Designing a minibinder against a bacterial HIT domain protein

The target is a bacterial HIT domain-containing protein, a member of the histidine triad family of nucleotide-binding proteins. Its sequence, which may cover just one domain, is: MNQDCIFCKIIAKQIPGKFIQETDDLIVIADIAPKAPIHYLIIPKKHIKNIQSTTDADQAMLGNILLMAKKLSQDLSGSQEFKLVSNNGASVGQSVFHLHVHFLAGKNLHFQV

The site is made largely of loops, with some helix and strand residues among them. The binder that faces it is a helical minibinder of 74 residues, starting from this sequence: GNRIYSRAEIFAIMAKLLAELFAELAAAGGSKKKDARILKKYKRKLAKLIRKARRSGLNNTADELAGFVRRILN

Predicted complex (target, then binder):
């Protein structure tokens, strides 16, 4: 838990989020300003800054992110196609430094998040 | 005047602002025009909160709030 991290506060239910799913090690929330018809954030409960900061001990949690994407895709209407984006560093657009993966579905997914 | 806030008070204000934002977005019924107006309003309110955090010496908290605002309002 990081006392200053917005995502940690959402995970702890100290500030609100629009929860879609929650597991032992992940939350899924809707993006407040969606860039696609479906735009979710898959967020590990463990406070890890980016992928570069993970260790081999995080293998199960990292795998669960991909399995969550599979689960979310099963609820899509129409095609079950989706895009996953992880921005790992300020220079590539990360501005909240708690690992999160964008789940994007619907039309016109050829954009940056 | 220029009150000093604790970290807990800053996050309590943020929680209230986000709850209000979600309520206004739900009432807007998916209108892109209304959503853009609502998001702009809350960007301004969150900017004021960021300044309160910095004035209170909570620079790490202010940086986290700023990062969150950049992610959702740009």
């Amino acid at each position: 838990m990081n006392q200053d991290c917005i995502f940690c506060k959402i995970i702890a239910k100290q500030i609100p989020g629009k929860f879609i799913q929650e597991t032992d090690d992940l939350i899924v929330i809707a993006d407040i300003a969606p860039k696609a018809p479906i735009h979710y954030l898959i967020i590990p409960k463990k406070h890890i800054k980016n992928i570069q900061s993970t260790t081999d001990a995080d293998q199960a949690m990292l795998g669960n992110i991909l399995l969550m994407a599979k689960k979310l895709s099963q609820d899509l209407s129409g095609s079950q196609e989706f895009k996953l984006v992880s921005n790992n560093g300020a220079s590539v657009g990360q501005s909240v430094f708690h690992l999160h993966v964008h789940f994007l579905a619907g039309k016109n997914l050829h954009f940056q998040v | 005047g220029n009150r000093i806030y604790s970290r807990a008070e800053i996050f309590a204000i943020m929680a209230k602002l986000l709850a209000e934002l979600f309520a206004e977005l739900a009432a807007a019924g998916g209108s892109k025009k209304k959503d853009a107006r609502i998001l702009k309003k809350y960007k301004r309110k969150l900017a004021k909160l960021i300044r309160k955090a910095r004035r209170s010496g909570l620079n790490n908290t202010a940086d986290e709030l700023a990062g969150f605002v950049r992610r959702i309002l740009n």

All structures here are predictions, and every effect on binding is a computed judgment of the modelled interface, with nothing measured.

In the starting design, the binder's first helix lays Phe11, Met14, Ala15, Leu18 and Phe22 across a nonpolar surface that includes target Ile6, Ile15, Pro16 and Ile32. Its third helix adds Leu65 and Phe68. Polar links run from binder Arg7 and Thr61 to target Asp4, from binder Gly67 to target Ser95, and from binder Arg71 to target Asp31. Each trial is made from the best design so far and compared with it.

Trial 1 combines Arg7Leu, Glu64Tyr and Arg70Leu in the binder, and predicted binding is greatly reduced. Arg7 forms a salt bridge with target Asp4 and a hydrogen bond with target Gln3, neither of which leucine can make. Glu64 rests against target Asp4 and Cys5, while Arg70 only grazes target Ser95. The variant cannot be placed reliably, so its contacts are unknown. Losing the polar links of Arg7 is a plausible cause, but the replacements cannot be judged separately.

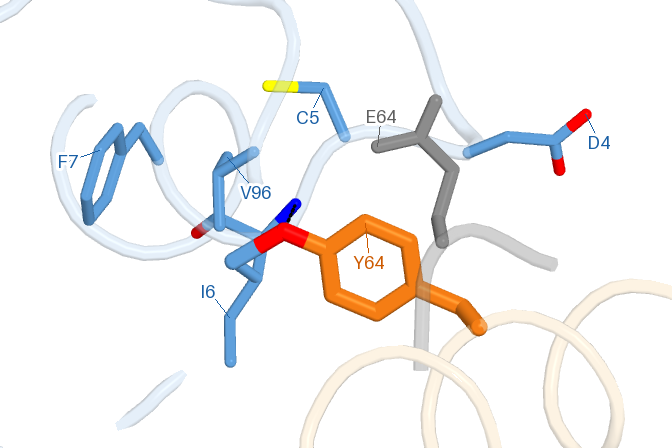
Glu64Tyr is shown with the old side chain in gray, the new one in orange, and target residues including Asp4, Cys5 and Ile6 in blue. The close-ups each come from a single predicted structure, whose polar contacts are dashed; some don't hold up in repeat predictions, and the text doesn't count them.

Trial 2, Ala15Tyr with Ile72Val, scores far below the starting design. Binder Ala15 sits against target Ile15, and Ile72, on the third helix, has only marginal contact with target Ala33. No dependable bound arrangement emerges. A tyrosine ring may be too large for the space of an alanine, although shortening residue 72 could also contribute.

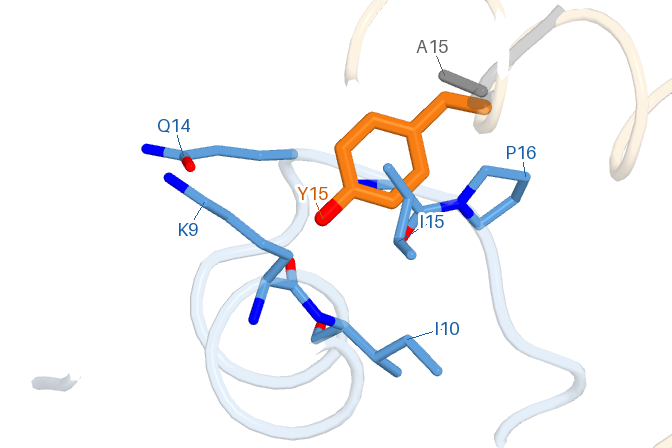
Ala15Tyr is overlaid on the earlier pose, near target Gln14, Ile15 and Pro16.

Trial 3 makes Ile72Arg alone, and the predicted effect is strongly negative. The isoleucine hardly reaches target Ala33, so little direct contact is at stake, yet the binder's placement becomes uncertain. The neighbourhood includes target Phe7, Ile29 and Leu41, and a long charged side chain probably suits these nonpolar groups poorly, even with target Asp31 nearby.

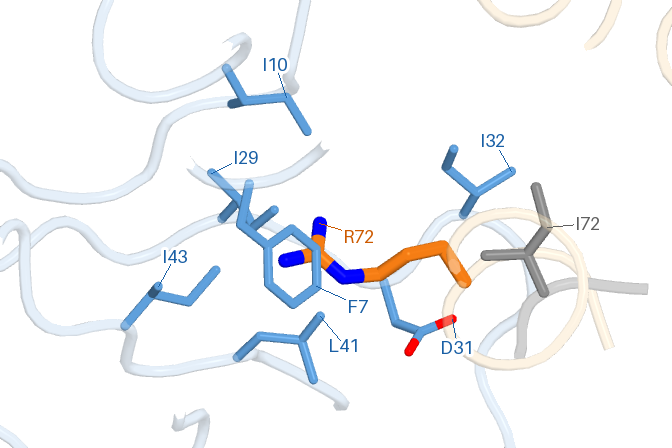
Ile72Arg is laid onto the earlier pose among target Phe7, Ile29, Asp31, Ile32 and Leu41.

In trial 4, Leu18Arg brings a large predicted loss. Binder Leu18, on the first helix, lies against target Pro16, a natural pairing of hydrocarbon surfaces. The arginine variant yields no trustworthy complex. A reasonable inference is that this position cannot afford a charge that must give up water to enter the interface.

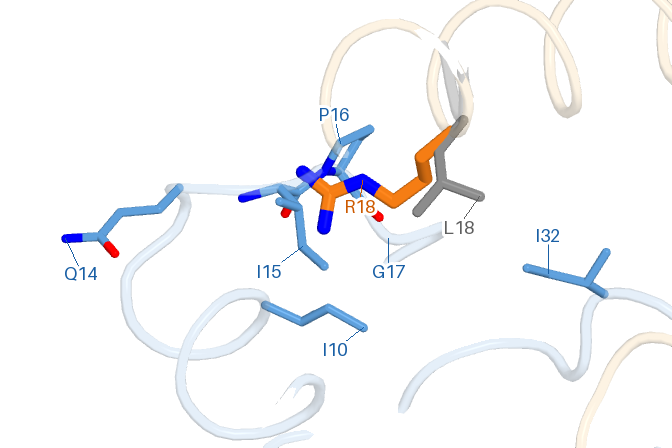
Leu18Arg is superimposed on the earlier pose beside target Ile15, Pro16 and Ile32.

Trial 5 joins Ala15Gln, Leu39Asp and Arg71Ala, and predicted binding falls sharply. Gln15 still meets target Ile15. Asp39, on the second helix, touches target Ala33 but brings a negative charge close to target Asp31. Ala71 contacts target Leu41, giving up the salt bridge to Asp31 and the contact with Val96. The binder also shifts: its Leu21 and Leu25 reach target Ile32, but its Lys43 approaches the like-charged target Lys35, and its Arg7 and Thr61 lose their hydrogen bonds to target Gln3 and Asp4. Repulsion and lost polar links together seem to outweigh the new packing.

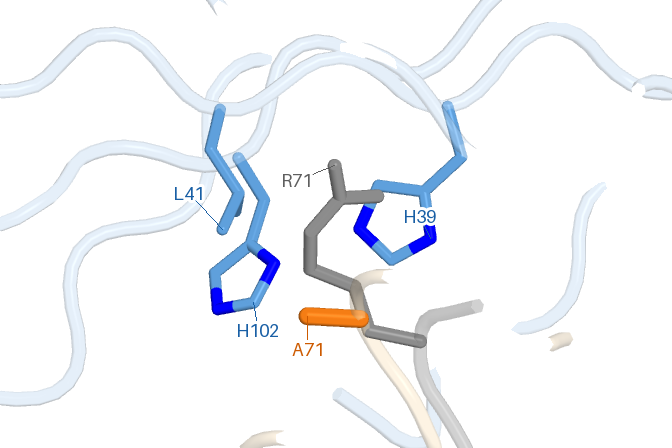
Arg71Ala is shown near target His39, Leu41 and His102, with the old binder laid onto the new pose.

Trial 6 introduces Ala19Val, Phe22Asp and Leu25Gln, with a strongly negative predicted effect. Binder Phe22 covers target Pro16, Gly17 and Ile32, whereas Ala19 and Leu25 only brush target Pro16 and Ile32, respectively. The new contacts cannot be established. Exchanging a broad aromatic ring for a small charged group looks costly on this surface, but it is not tested alone.

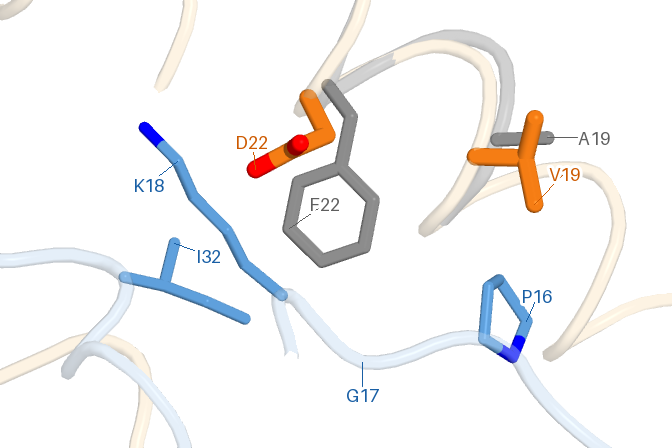
Phe22Asp and Ala19Val are overlaid on the earlier pose with target Pro16, Gly17, Lys18 and Ile32.

Trial 7, the single replacement Leu25Arg, scores far below the best design so far. Binder Leu25 makes only glancing contact with target Ile32, and the variant has no reliable placement. Charge beside that isoleucine may be unfavorable, but the contacts do not explain so large a loss.

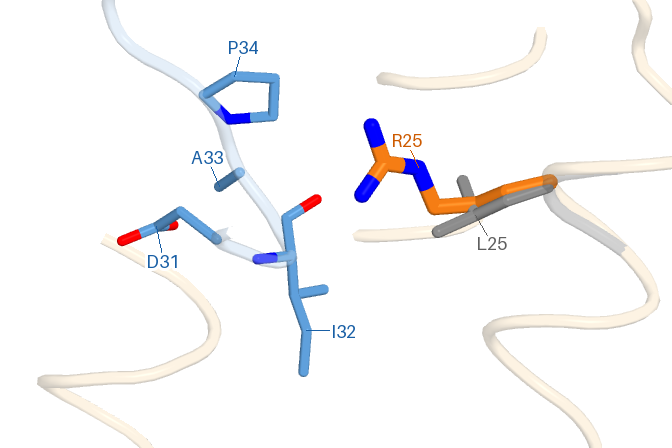
Leu25Arg is laid onto the earlier pose near target Asp31, Ile32, Ala33 and Pro34.

Trial 8 pairs Arg7Glu with Leu39Phe, and predicted binding is again greatly reduced. Reversing the charge at binder position 7 would turn the salt bridge with target Asp4 into a repulsion. Leu39 lies just within reach of target Ile32 and Ala33, where a ring might crowd the fit. Both explanations are tentative, since the modelled complex is too uncertain to read.

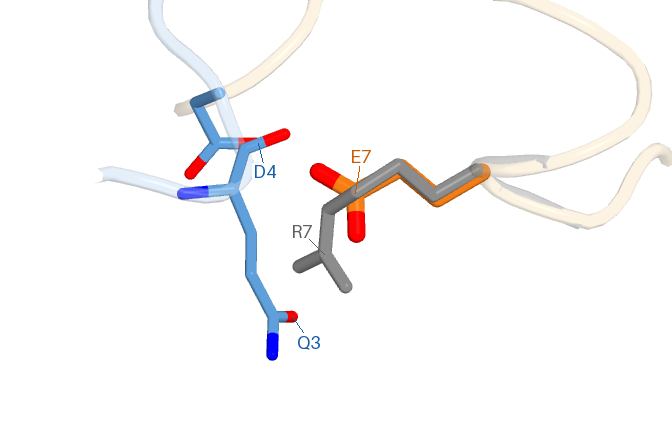
Arg7Glu is superimposed on the earlier pose beside target Gln3 and Asp4.

Trial 9 makes Ala19Val and Gly67His, giving a large predicted loss. Binder Ala19 skims target Pro16, and the backbone of Gly67 hydrogen-bonds to target Ser95. Both replacements add bulk next to target loops and might hinder a close approach, although there is no dependable pose to confirm this.

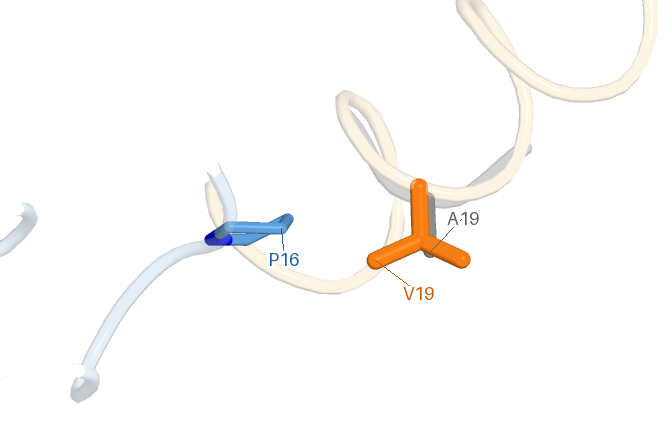
Ala19Val is overlaid on the earlier pose next to target Pro16.

Trial 10 makes Glu64Asn, and predicted binding is improved. The glutamate, on the binder's third helix, lies against target Asp4 and Cys5. The shorter, neutral asparagine stays against Asp4 and forms a hydrogen bond to its backbone. The gain may come from that bond, from removing a negative charge beside an aspartate, or from both. This variant becomes the best design so far, and Asn64 is carried forward.

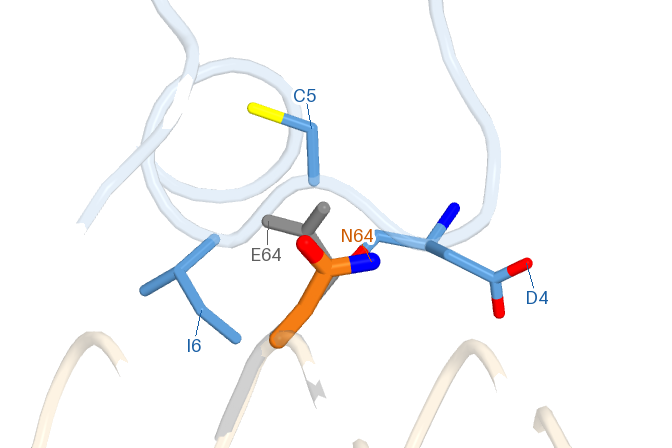
Glu64Asn is shown with target Asp4, Cys5 and Ile6.

In trial 11, Gly67Ile has a strongly negative predicted effect. The isoleucine touches target Ser95, but the backbone hydrogen bond to that residue disappears. Binder Leu65 also loses contact with target Ile6, and binder Arg71 with target Leu41 and Val96. This spread of losses suggests that a bulky side chain at position 67 disturbs the seating of the third helix.

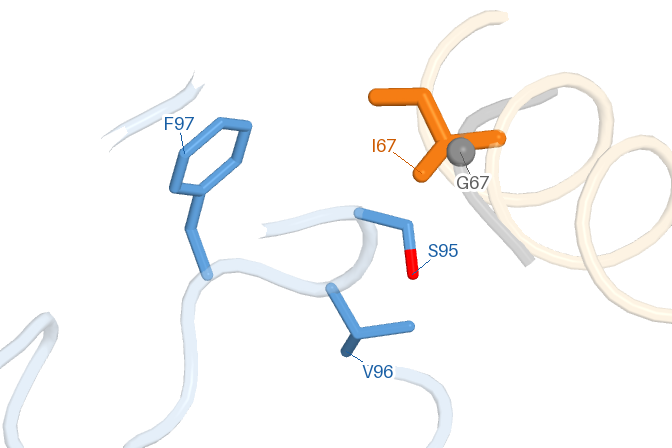
Gly67Ile is shown beside target Ser95, Val96 and Phe97.

Trial 12, Leu65Ile with Ile72Met, scores above the best design so far. Ile65 keeps little of the leucine's contact with target Ile6. Met72, however, fits against target Phe7, Asp31, Ile32 and Leu41, and its backbone hydrogen-bonds to the backbone of target Ala33. Binder Phe68 gains target Phe7 and Ile10, and binder Leu21 gains target Ile32, while binder Asn60 and Arg71 draw away from target Asp4 and Leu41, respectively. Flexible, unbranched methionine plausibly reaches a surface that isoleucine cannot, though the credit belongs to the pair. Both replacements are kept.

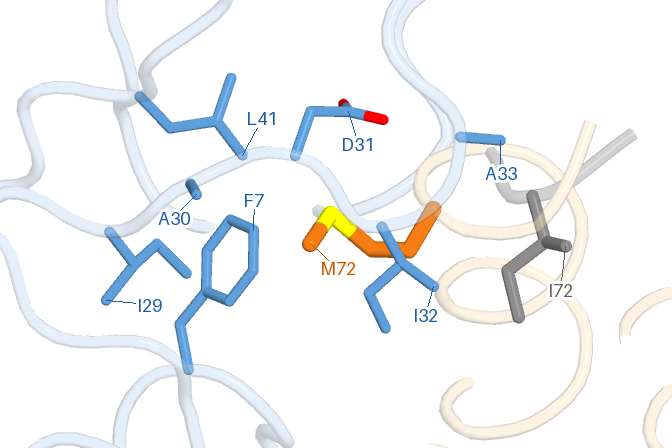
Ile72Met is shown among target Phe7, Asp31, Ile32, Ala33 and Leu41.

Trial 13 combines Asn60Ser, Arg70Lys and Met72Gln, leaving predicted binding essentially unchanged. Ser60 adds a hydrogen bond to target Asp4, and Lys70 meets target Ser95 as the arginine does. Gln72 retains the backbone bond to target Ala33 but loses the methionine's packing, and the contacts of binder Leu21 with target Ile32 and binder Phe68 with target Ile10 also go. Gains and losses may cancel, or the backbone bond may matter more than the packing. None of these replacements is carried forward.

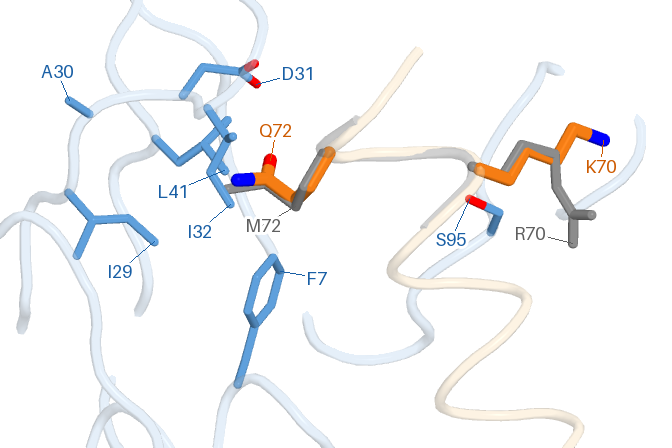
Met72Gln and Arg70Lys are shown with target Phe7, Asp31, Ile32, Leu41 and Ser95.

Trial 14 brings together Asn60His, Arg71Leu and Leu73Phe, and the result is a predicted gain. Binder Arg71 has a salt bridge to target Asp31, a backbone hydrogen bond to Ser95, and contacts with Val96 and His102. Leu71 gives up the polar links and settles against target Phe7, Val96 and His100. Phe73 contacts target Ile32 as the leucine does, His60 remains at the fringe of target Asp4, and binder Met72 loses target Phe7. Nonpolar packing may serve position 71 as well as a salt bridge or better, since charged groups pay to shed water, but no replacement is isolated. All three enter the best design so far.

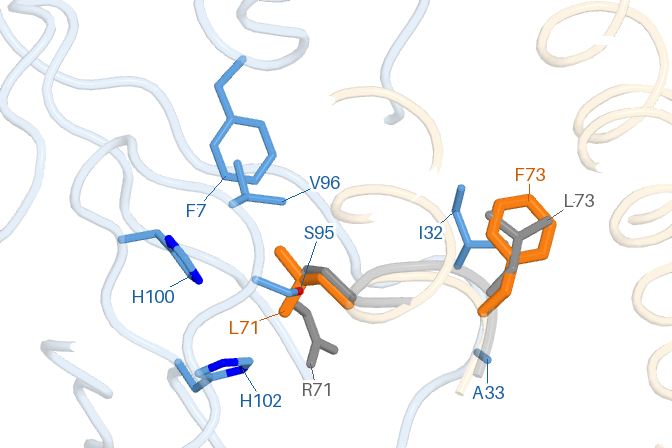
Arg71Leu and Leu73Phe are shown with target Phe7, Ile32, Val96, His100 and His102.

Trial 15, Phe22Tyr, scores about level with the best design so far. The tyrosine preserves the ring's contacts with target Pro16, Gly17 and Ile32 and extends to target Lys18. The shared aromatic ring appears to do the work, with the hydroxyl tolerated but adding little. Binder Phe22 stays.

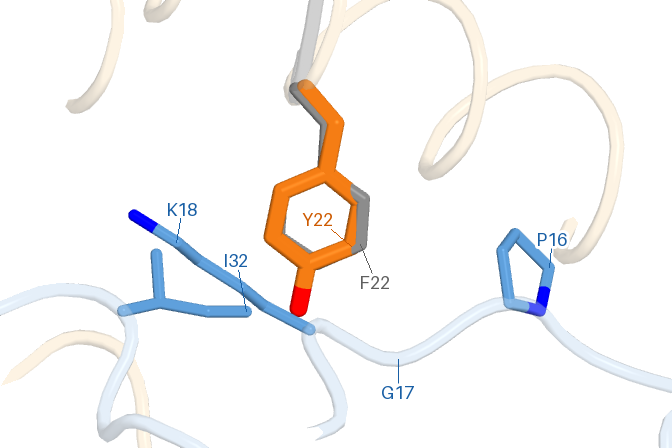
Phe22Tyr is shown against target Pro16, Gly17, Lys18 and Ile32.

Trial 16 makes Phe11Pro and Gly67Gln, and predicted binding is greatly reduced. Binder Phe11 spans target Asp4, Ile6, Lys9 and Ile15, whereas proline reaches only Lys9. Proline also lacks the amide hydrogen used in helical hydrogen bonds. Gln67 keeps the backbone bond to target Ser95 and lies against Ser95, Val96 and Phe97. The contacts therefore point toward the proline, although a cost from enlarging residue 67 cannot be excluded.

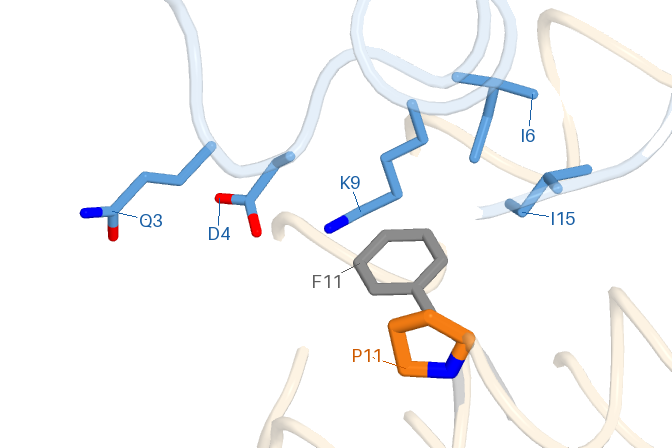
Phe11Pro is shown with target Asp4, Ile6, Lys9 and Ile15.

Trial 17 pairs Asn64Gln with Met72Tyr, and the predicted effect is negative. Residue 64 contacts target Asp4 in either form. Tyr72 still meets target Asp31, Ile32 and Leu41, but a hydrogen bond to the backbone of target Ala30 takes the place of the backbone pairing with Ala33. Binder His60 gains contact with target Asp4, while binder Phe68 and Phe73 both lose target Ile32. The rigid ring may be displacing its neighbours, though the glutamine could share responsibility. Neither replacement is kept.

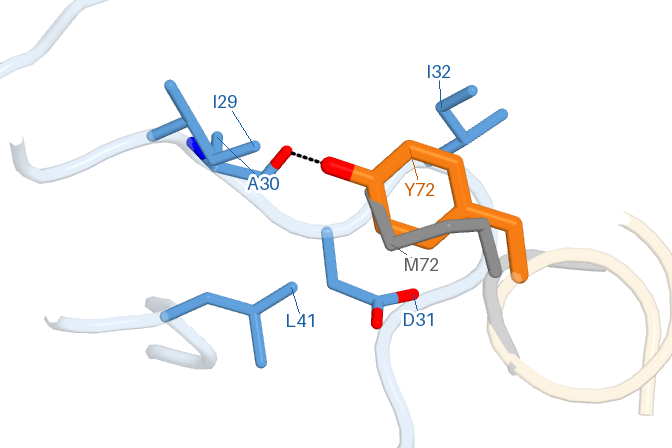
Met72Tyr is shown among target Ala30, Asp31, Ile32 and Leu41.

The best design overall is that of trial 14, with predicted binding far above the start and a confidently modelled interface. It carries Asn60His, Glu64Asn, Leu65Ile, Arg71Leu, Ile72Met and Leu73Phe, and its sequence is: GNRIYSRAEIFAIMAKLLAELFAELAAAGGSKKKDARILKKYKRKLAKLIRKARRSGLNHTADNIAGFVRLMFN

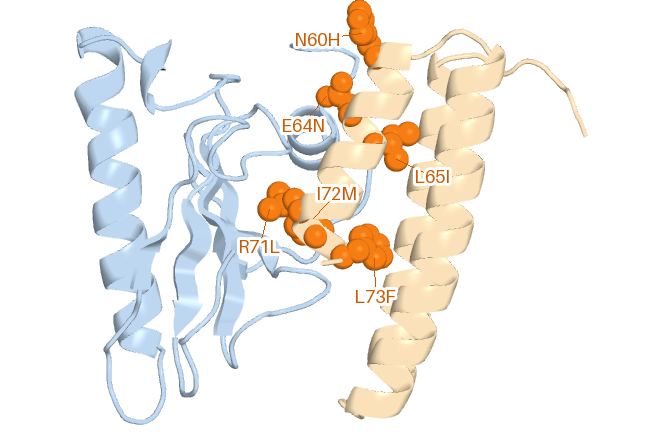
The whole final complex is shown with the target in pale blue, the binder in pale orange, and the side chains that differ from the start as orange spheres.

For this target, the predictions favor a broad nonpolar face with a few polar anchors. On the binder's first helix, that means an aromatic ring at 11, methionine at 14, a small residue at 15, leucines at 18, 21 and 25, and phenylalanine or tyrosine at 22, facing target Ile6, Ile15, Pro16 and Ile32. On the third helix, Phe68, Leu71, Met72 and Phe73 extend the face over target Phe7, Ile32, Leu41 and Val96, although the last three are supported only as parts of combined changes. The favored polar features are binder Arg7, Thr61 and a neutral Asn64 around target Asp4, together with backbone hydrogen bonds from binder Gly67 to target Ser95 and from a flexible, uncharged residue 72 to target Ala33.

The clearest things to avoid, according to the predictions, are arginine at binder positions 18, 25 or 72 and isoleucine in place of Gly67. With less certainty, because they appear only in combinations, the predictions also disfavor acidic residues at 7, 22 and 39, proline at 11, larger side chains at 15, 19 and 67, and tyrosine at 72.